# Fitting an antibody Fv to a CDGSH iron-sulfur domain

The surface this antibody covers has two parts: a patch of β-strands and an adjoining loop that presents a lysine, two histidines and several exposed backbone groups. It belongs to a CDGSH iron-sulfur domain-containing protein from Adhaeribacter. All structures and binding outcomes here are computed predictions, not measurements.

Target sequence: MAKTKLTVNNNGSLRIEGEFEIVDAQGNVYGLGGRELVSICRCGLSKNKPFCDGSHKGHFEHNAVAFDLPERKA

Starting Fv: VH: QVQLQESGPELVKPGASVKISCKASGYTFTFYSMSWVKQSNGKSLEWIGIIAAGNGITNYNQKFKGKATLTVDQASSTAYMQLNSLTSEDSAVYYCVREDFLDPYQPYWGQGTTLTVSS VL: DIVLTQSPSSIYASLGERVTLTCKASQDVNKNVNWFQQKPGKSPKTLIYRASSLADGVPSRFSGGGSGQDYSLTISSLEFEDIGIYYCLQDYSVPDTFGGGTRLEIK

Backbone model:
């Protein structure tokens, strides 16, 4: 089974591709319209949260460079 | 079947304003953004700006601030671009472009509106 | 603004020939490059998005590649219907910017 991949786009969305479901807090599944790849809002401006609608363009800046979280204590 | 139908050709005098429309069908208008592009002399392309159809948030190329104003009418699924204080340098073909940020990200281009500014 | 430099400005090629167009960005655009075709008198048609993804309805003889500042569009076997002008576009940083185009002609 291929890993689900989440890509953090500079100045933009969080892209999800692979096998996944998106659920609300009650466990209800969002309909994806047949998509196997979706983009999630990171800017907070989308009217269709959690999905991206382009509101971020010119209004959200982030240079996303991967880093390690602190190690958990064993 | 995404369709973008732009308003017809415009012939206007310098100093006037014009409002170009882009009527969308075949998709849910409020989930997407519309950008606008100017093509001069059949080749030179410039991005004018973008409007999110769901909330009206805009961003403009600095070059076009004060020249262009982008709006939407959600009820009619129509995007508009108003161009003010027209000069001969505004003569061009103007395209609306449906941006798709939901992925797959595939812009869809309208047929273009020819604007001629002539004395 | 990010400058996109397309080369060559014109290509004259034979039917069935492999054709490669290039687009160089003035800075890293992280594969945020689209390619589109404009036939004479027609509106643009998207061919490739995100540097390498083929748009719906586009023949498989078209492919895209590259990373960083250097991107390419390849037509594996030129057909007569491929005549037109090809543009690259970056949508990484506002304002979006376009290359100057590469004109493709037969012979």
């Amino acid at each position: 089974m291929a890993k689900t991949k989440l890509t953090v786009n500079n100045n933009g969305s969080l892209r999800i591709e692979g096998e996944f479901e998106i659920v609300d807090a009650q466990g209800n599944v969002y309909g994806l319209g047949g998509r196997e790849l979706v983009s999630i809002c990171r800017c907070g401006l989308s009217k269709n949260k959690p999905f991206c609608d382009g509101s971020h363009k010119g209004h959200f800046e982030h240079n996303a460079v991967a880093f390690d979280l602190p190690e958990r204590k064993a | 079947q995404v369709q973008l139908q732009e308003s017809g050709p415009e012939l206007v005098k310098p100093g006037a304003s014009v409002k170009i429309s882009c009527k969308a069908s075949g998709y849910t208008f409020t989930f997407y953004s519309m950008s606008w592009v100017k093509q001069s002399n059949g080749k030179s392309l410039e991005w004018i700006g973008i409007i999110a159809a769901g909330n009206g948030i805009t961003n403009y190329n600095q070059k076009f601030k004060g020249k262009a104003t982008l709006t939407v009418d959600q009820a009619s699924s129509t995007a508009y671009m108003q161009l003010n204080s027209l000069t001969s340098e505004d003569s061009a073909v103007y395209y609306c472009v449906r941006e798709d940020f939901l992925d797959p990200y595939q812009p869809y281009w309208g047929q273009g509106t020819t604007l001629t500014v002539s004395s | 603004d990010i400058v996109l430099t397309q080369s060559p400005s014109s290509i004259y090629a034979s039917l069935g020939e492999r054709v490669t167009l290039t687009c160089k960005a003035s800075q890293d655009v992280n594969k945020n490059v689209n390619w589109f075709q404009q036939k004479p008198g027609k509106s643009p048609k998207t061919l490739i998005y995100r540097a390498s993804s083929l748009a719906d309805g586009v023949p498989s003889r078209f492919s895209g590649g590259g990373s960083g500042q250097d991107y390419s569009l390849t037509i594996s076997s030129l057909e007569f219907e491929d005549i037109g002008i090809y543009y690259c576009l970056q949508d990484y940083s506002v304002p979006d910017t376009f290359g100057g185009g590469t004109r493709l002609e037969i012979k």

Binder residues carry H: for the heavy chain or L: for the light chain, and target residues have no prefix. Numbering is sequential along each chain, not by an antibody scheme.

At the start, CDR-H1 meets N48 and D53, while CDR-H2 lies against L45, S55, K57 and H59. CDR-H3 spans the loop and the strand bearing L37 and S39, and CDR-L3 reaches N10 and K57. Each trial modifies the best design so far, called the parent sequence, and is judged against it.

## Trial 1: H:S33V, H:N55F and L:N30R

H:S33 hydrogen-bonds to the D53 backbone, and H:N55 to S55 and the L45 backbone. L:N30 has no consistent partner. Together, the three substitutions are predicted to diminish binding sharply.

No reliable pose emerges. Replacing two hydrogen-bonding side chains with hydrophobic ones is a plausible cause, but the effects cannot be separated.

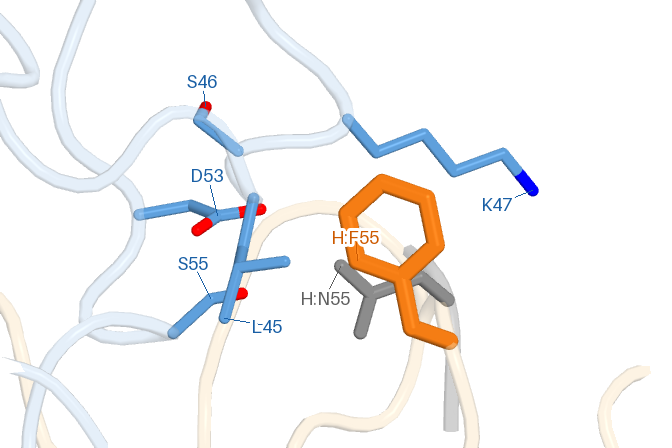
H:N55F near L45, K47, D53 and S55, with the old side chain gray, the new one orange and target residues blue. The close-ups each come from a single predicted structure, whose polar contacts are dashed; the discussion ignores those that don't recur across predictions.

## Trial 2: H:F31S, H:S33K and L:D96S

H:F31 rests against N48, H:S33 bonds to the D53 backbone, and L:D96 forms a salt bridge with K57. Predicted binding is greatly diminished, so the starting design remains the parent sequence.

Again the Fv cannot be placed with confidence. Chemically, the set removes an aromatic ring and a countercharge while putting a long cation where a serine fits, and any of these could matter.

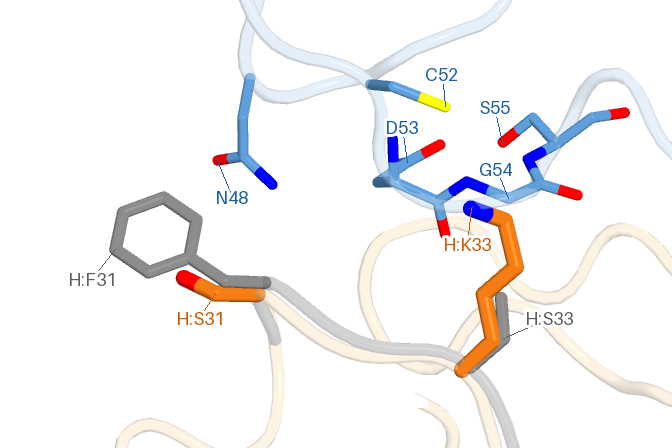
H:S33K and H:F31S, laid onto the earlier design's pose, near N48, D53 and G54.

## Trial 3: H:N55S

This substitution shortens the CDR-H2 asparagine that links S55 and the L45 backbone. It is predicted to boost binding and enters the parent sequence.

The serine keeps only the bond to S55. Meanwhile H:L102 gains a backbone-to-backbone hydrogen bond with S39, and H:D103 loses its bond to that residue. A smaller polar side chain may let the Fv settle more comfortably against the target.

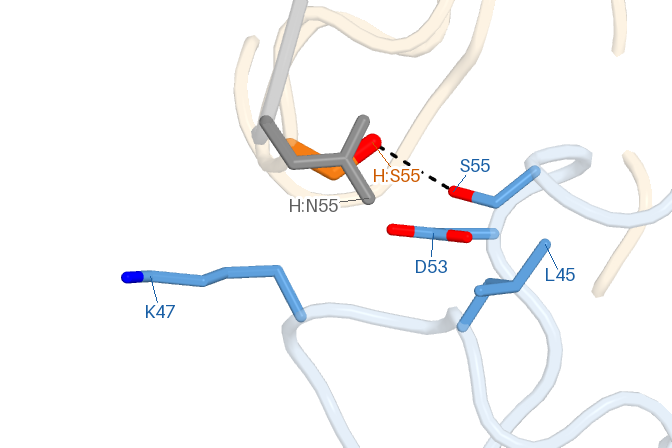
H:N55S with L45, K47, D53 and S55.

## Trial 4: H:L102M

In CDR-H3, H:L102 leans on F51 and holds S39 through its backbone. Methionine leaves predicted binding essentially unchanged, and leucine stays.

Both the F51 contact and the backbone pairing with S39 survive, suggesting that another flexible aliphatic side chain can do the same job.

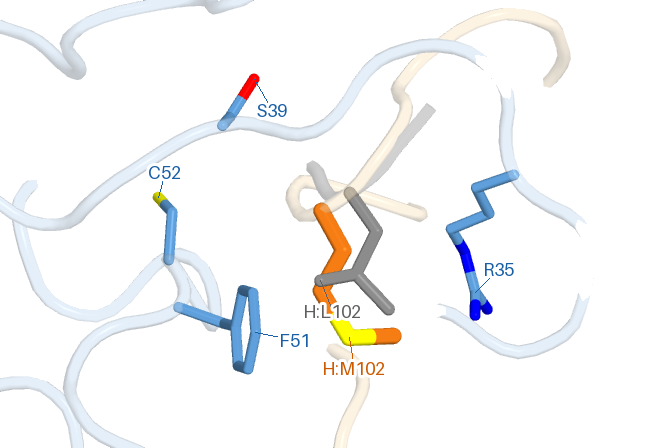
H:L102M with R35, S39, F51 and C52.

## Trial 5: L:R50Y

L:R50, in CDR-L2, puts a positive charge near R15. With tyrosine there, binding is expected to be about the same, and the substitution is not kept.

The ring only grazes R15. Removing the like-charge pairing brings no evident benefit, perhaps because solvent already screens it.

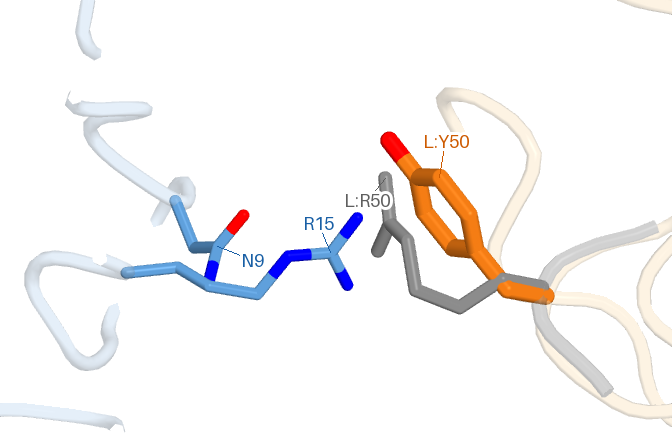
L:R50Y with N9 and R15.

## Trial 6: H:N59T

H:N59 of CDR-H2 lies against K57 and G58. Threonine is predicted to boost binding, and it is carried forward.

It retains the G58 contact and makes hydrogen bonds to H59 and the K57 backbone. Its short, branched side chain probably holds the hydroxyl at a good distance from this stretch of loop.

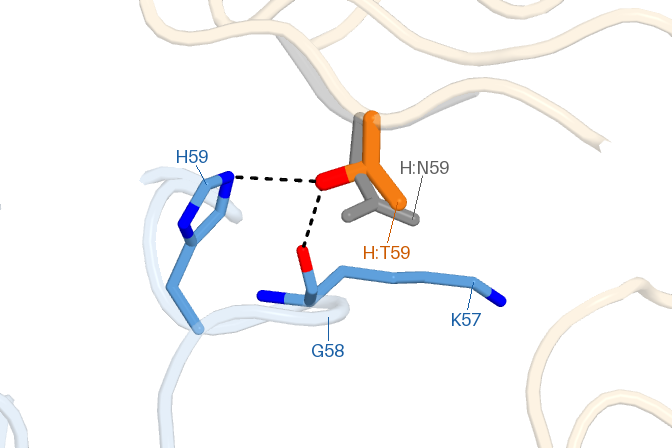
H:N59T with K57, G58 and H59.

## Trial 7: H:S55D

Aspartate replaces H:S55, whose partner is the target's S55. The prediction is diminished binding, so serine remains.

The aspartate still bonds to S55 and also touches K47, but its carboxylate sits near D53, and the backbone pairing of H:L102 with S39 disappears. Repulsion from D53 likely outweighs anything the lysine offers.

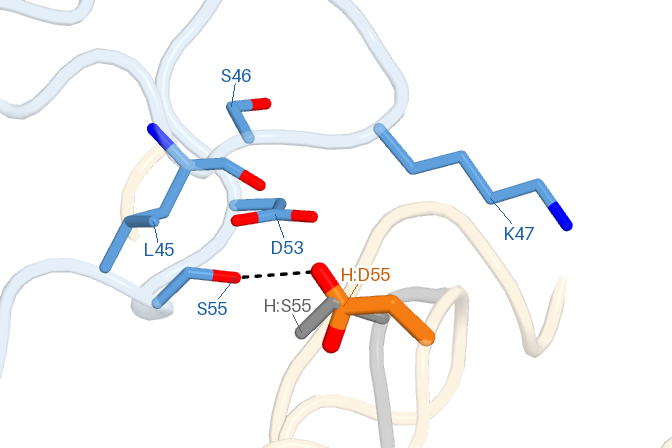
H:S55D with K47, D53 and S55.

## Trial 8: H:L102F

In the current parent sequence, H:L102 contacts R35 and F51 and pairs with the S39 backbone. Phenylalanine is predicted to diminish binding and is dropped.

Only the R35 contact remains. Since methionine is tolerated, the trouble is probably the rigid, bulky ring, which seems unable to meet F51 while the backbone stays on S39.

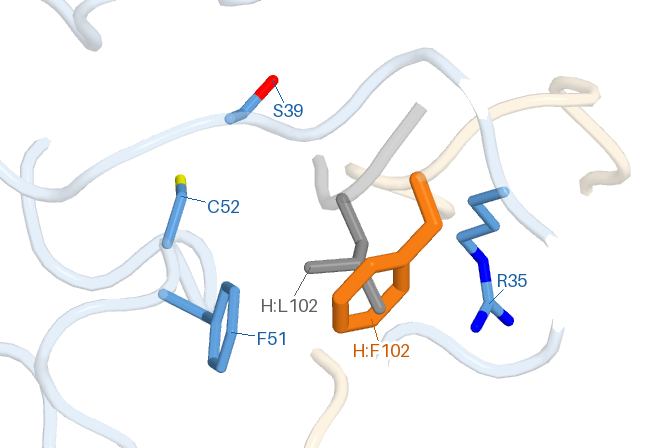
H:L102F with R35, S39, F51 and C52.

## Trial 9: H:D103T

The next CDR-H3 residue, H:D103, touches L37 and in this parent sequence again bonds to S39. Threonine brings a predicted boost in binding and is retained.

It stays against L37 and hydrogen-bonds to that residue's backbone, while the H:L102 backbone gains a further bond to S39. A neutral side chain with a methyl group plausibly suits the neighboring leucine better than a carboxylate does.

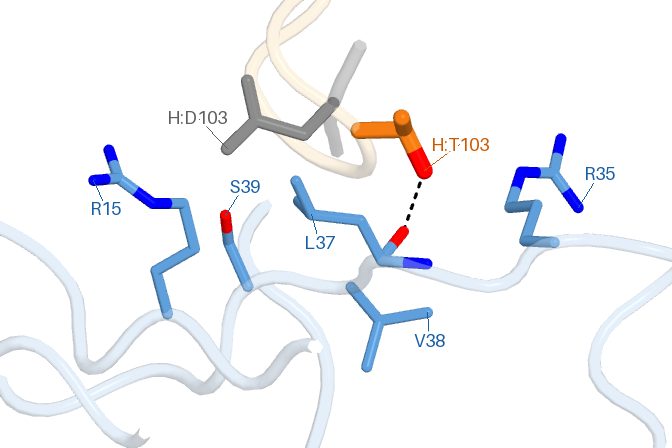
H:D103T with R35, L37, V38 and S39.

## Trial 10: H:P104Q, H:P107H and L:Y92E

Of these CDR-H3 prolines, H:P104 brushes L37 and S39, and H:P107 makes no lasting contact. L:Y92 of CDR-L3 lies against N10 and hydrogen-bonds to it. The combination is predicted to boost binding, and all three join the parent sequence.

H:Q104 now bonds to R15, L:E92 keeps a bond to N10, and H:H107 still has no steady partner. H:T103 gives up its bond to the L37 backbone, and H:W47 its contact with K57. The R15 bond is an appealing explanation, but greater loop freedom or the added negative charge could also contribute.

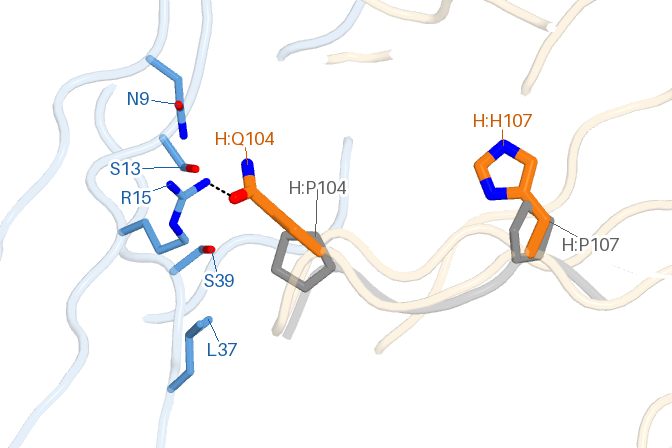
H:P104Q and H:P107H with R15, L37 and S39.

## Trial 11: H:F31L

Leucine replaces the CDR-H1 phenylalanine that covers N48. Predicted binding holds about level, and phenylalanine is kept.

Leucine covers N48 too, and H:L102 picks up a contact with V38. Aromaticity appears unnecessary at this position.

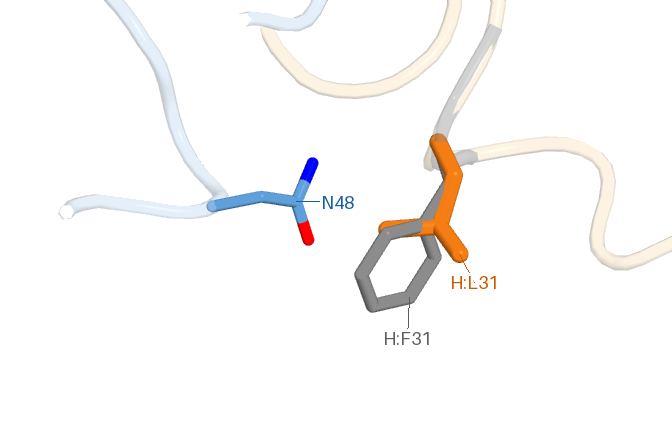
H:F31L with N48.

## Trial 12: H:F31W, H:F101L and H:L102V

H:F31 touches N48, and H:L102 touches R35 and F51. H:F101 nestles among C52, D53, G54, H56 and K57, and both CDR-H3 residues bond to S39 through their backbones. This set is predicted to diminish binding severely and is discarded.

Tryptophan reaches N48 and F51, and H:E99 gains a salt bridge with K57. However, H:L101 retains only G54 and H56, while H:V102 keeps its S39 bonds but loses R35 and F51. Poorer CDR-H3 packing is the likeliest cause, although none of these substitutions is tested alone.

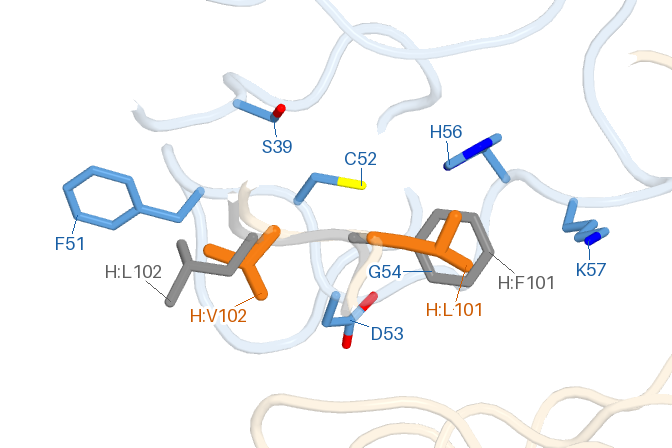
H:F101L and H:L102V with S39, F51, C52, G54 and H56.

## Trial 13: H:S33T, H:T59M and L:D96M

All three existing residues make polar contacts: H:S33 with the D53 backbone, H:T59 with H59 and the K57 backbone, and L:D96 with the K57 charge. Binding is predicted to diminish, and the parent sequence stands.

Those polar contacts all vanish. H:T33 rests on G54, H:M59 lies along K57 and G58, and L:M96 finds no regular partner. H:F101 also loses touch with D53. L:D91 engages K57 through a salt bridge and a backbone hydrogen bond, apparently without making up for the combined losses.

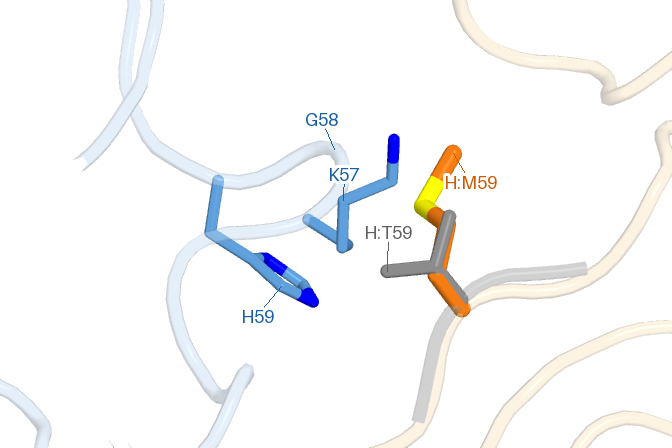
H:T59M with K57, G58 and H59.

## Trial 14: H:A52H, H:S55E and L:V94R

H:A52 and H:S55 both meet the target's S55, by packing and by a hydrogen bond respectively, while L:V94 flanks K57. The three larger residues are predicted to diminish binding greatly, and none is kept.

H:H52 only skims D53, H:E55 lies against K47, and L:R94 remains beside K57. New contacts join H:I57 to K47, H:Q104 to S13 and L:N30 to N10, but CDR-H1 loses its hold on N48 and D53. Added bulk in CDR-H2 may push the Fv out of position, though the new charges could share the blame.

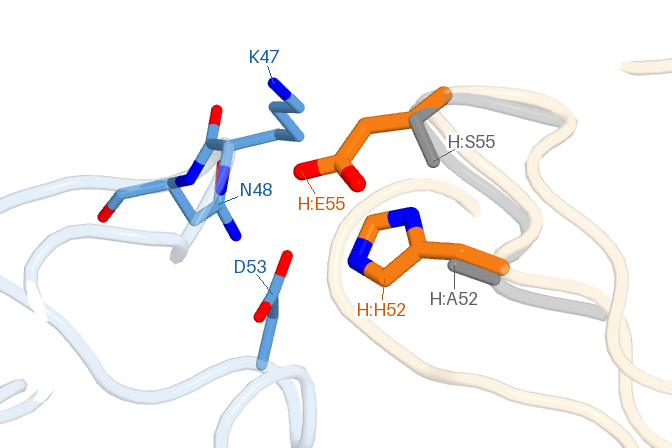
H:S55E and H:A52H near K47, N48 and D53, with the old binder laid onto the new pose.

## Trial 15: H:T59R

H:T59 touches G58 and bonds to H59 and the K57 backbone. Arginine is predicted to diminish binding, so threonine stays.

Both hydrogen bonds go, leaving just the G58 contact. Arginine has donors to spare, but they probably sit too far from its backbone to serve such close partners.

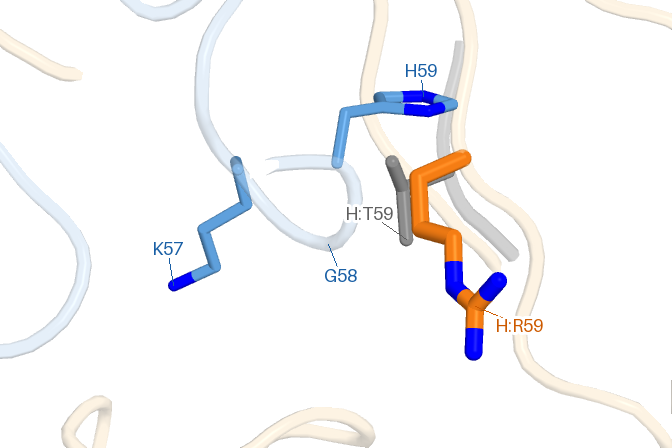
H:T59R with K57, G58 and H59.

## The resulting design

The best design is the one from trial 10, carrying H:N55S, H:N59T, H:D103T, H:P104Q, H:P107H and L:Y92E. Together these are predicted to boost binding greatly over the start, and the interface is modelled with confidence.

Final Fv: VH: QVQLQESGPELVKPGASVKISCKASGYTFTFYSMSWVKQSNGKSLEWIGIIAAGSGITTYNQKFKGKATLTVDQASSTAYMQLNSLTSEDSAVYYCVREDFLTQYQHYWGQGTTLTVSS VL: DIVLTQSPSSIYASLGERVTLTCKASQDVNKNVNWFQQKPGKSPKTLIYRASSLADGVPSRFSGGGSGQDYSLTISSLEFEDIGIYYCLQDESVPDTFGGGTRLEIK

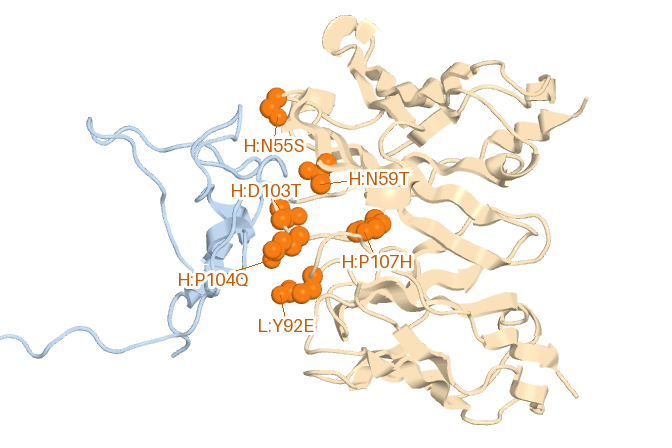
The whole final complex, with the target pale blue, the binder pale orange and side chains that differ from the start as orange spheres.

## What this target wants from a binder

Along the target's loop, the predictions favor short hydroxyl-bearing side chains: H:S55 for the target's S55, and H:T59 for H59 and the K57 backbone. Single substitutions support both. They also favor keeping H:S33 on the D53 backbone, a small H:A52 and the acidic L:D96 opposite K57, though that evidence comes only from combinations.

In CDR-H3, the favored arrangement has an aromatic H:F101 against the loop, again inferred from a combination. Next comes leucine or methionine at H:102, reaching F51 while its backbone pairs with S39, and then a neutral threonine beside L37. H:Q104 and L:E92 supply polar contacts to R15 and N10, with their individual value unresolved. There is some latitude at H:31, which accepts leucine, and L:50, which accepts tyrosine.

The predictions argue against an acid at H:55 near D53, a bulky ring at H:102, long side chains at H:59 and, more tentatively, crowding CDR-H2 or shrinking the hydrophobic pair in CDR-H3. They favor preserving the close fit to the target's backbone over collecting new contacts elsewhere.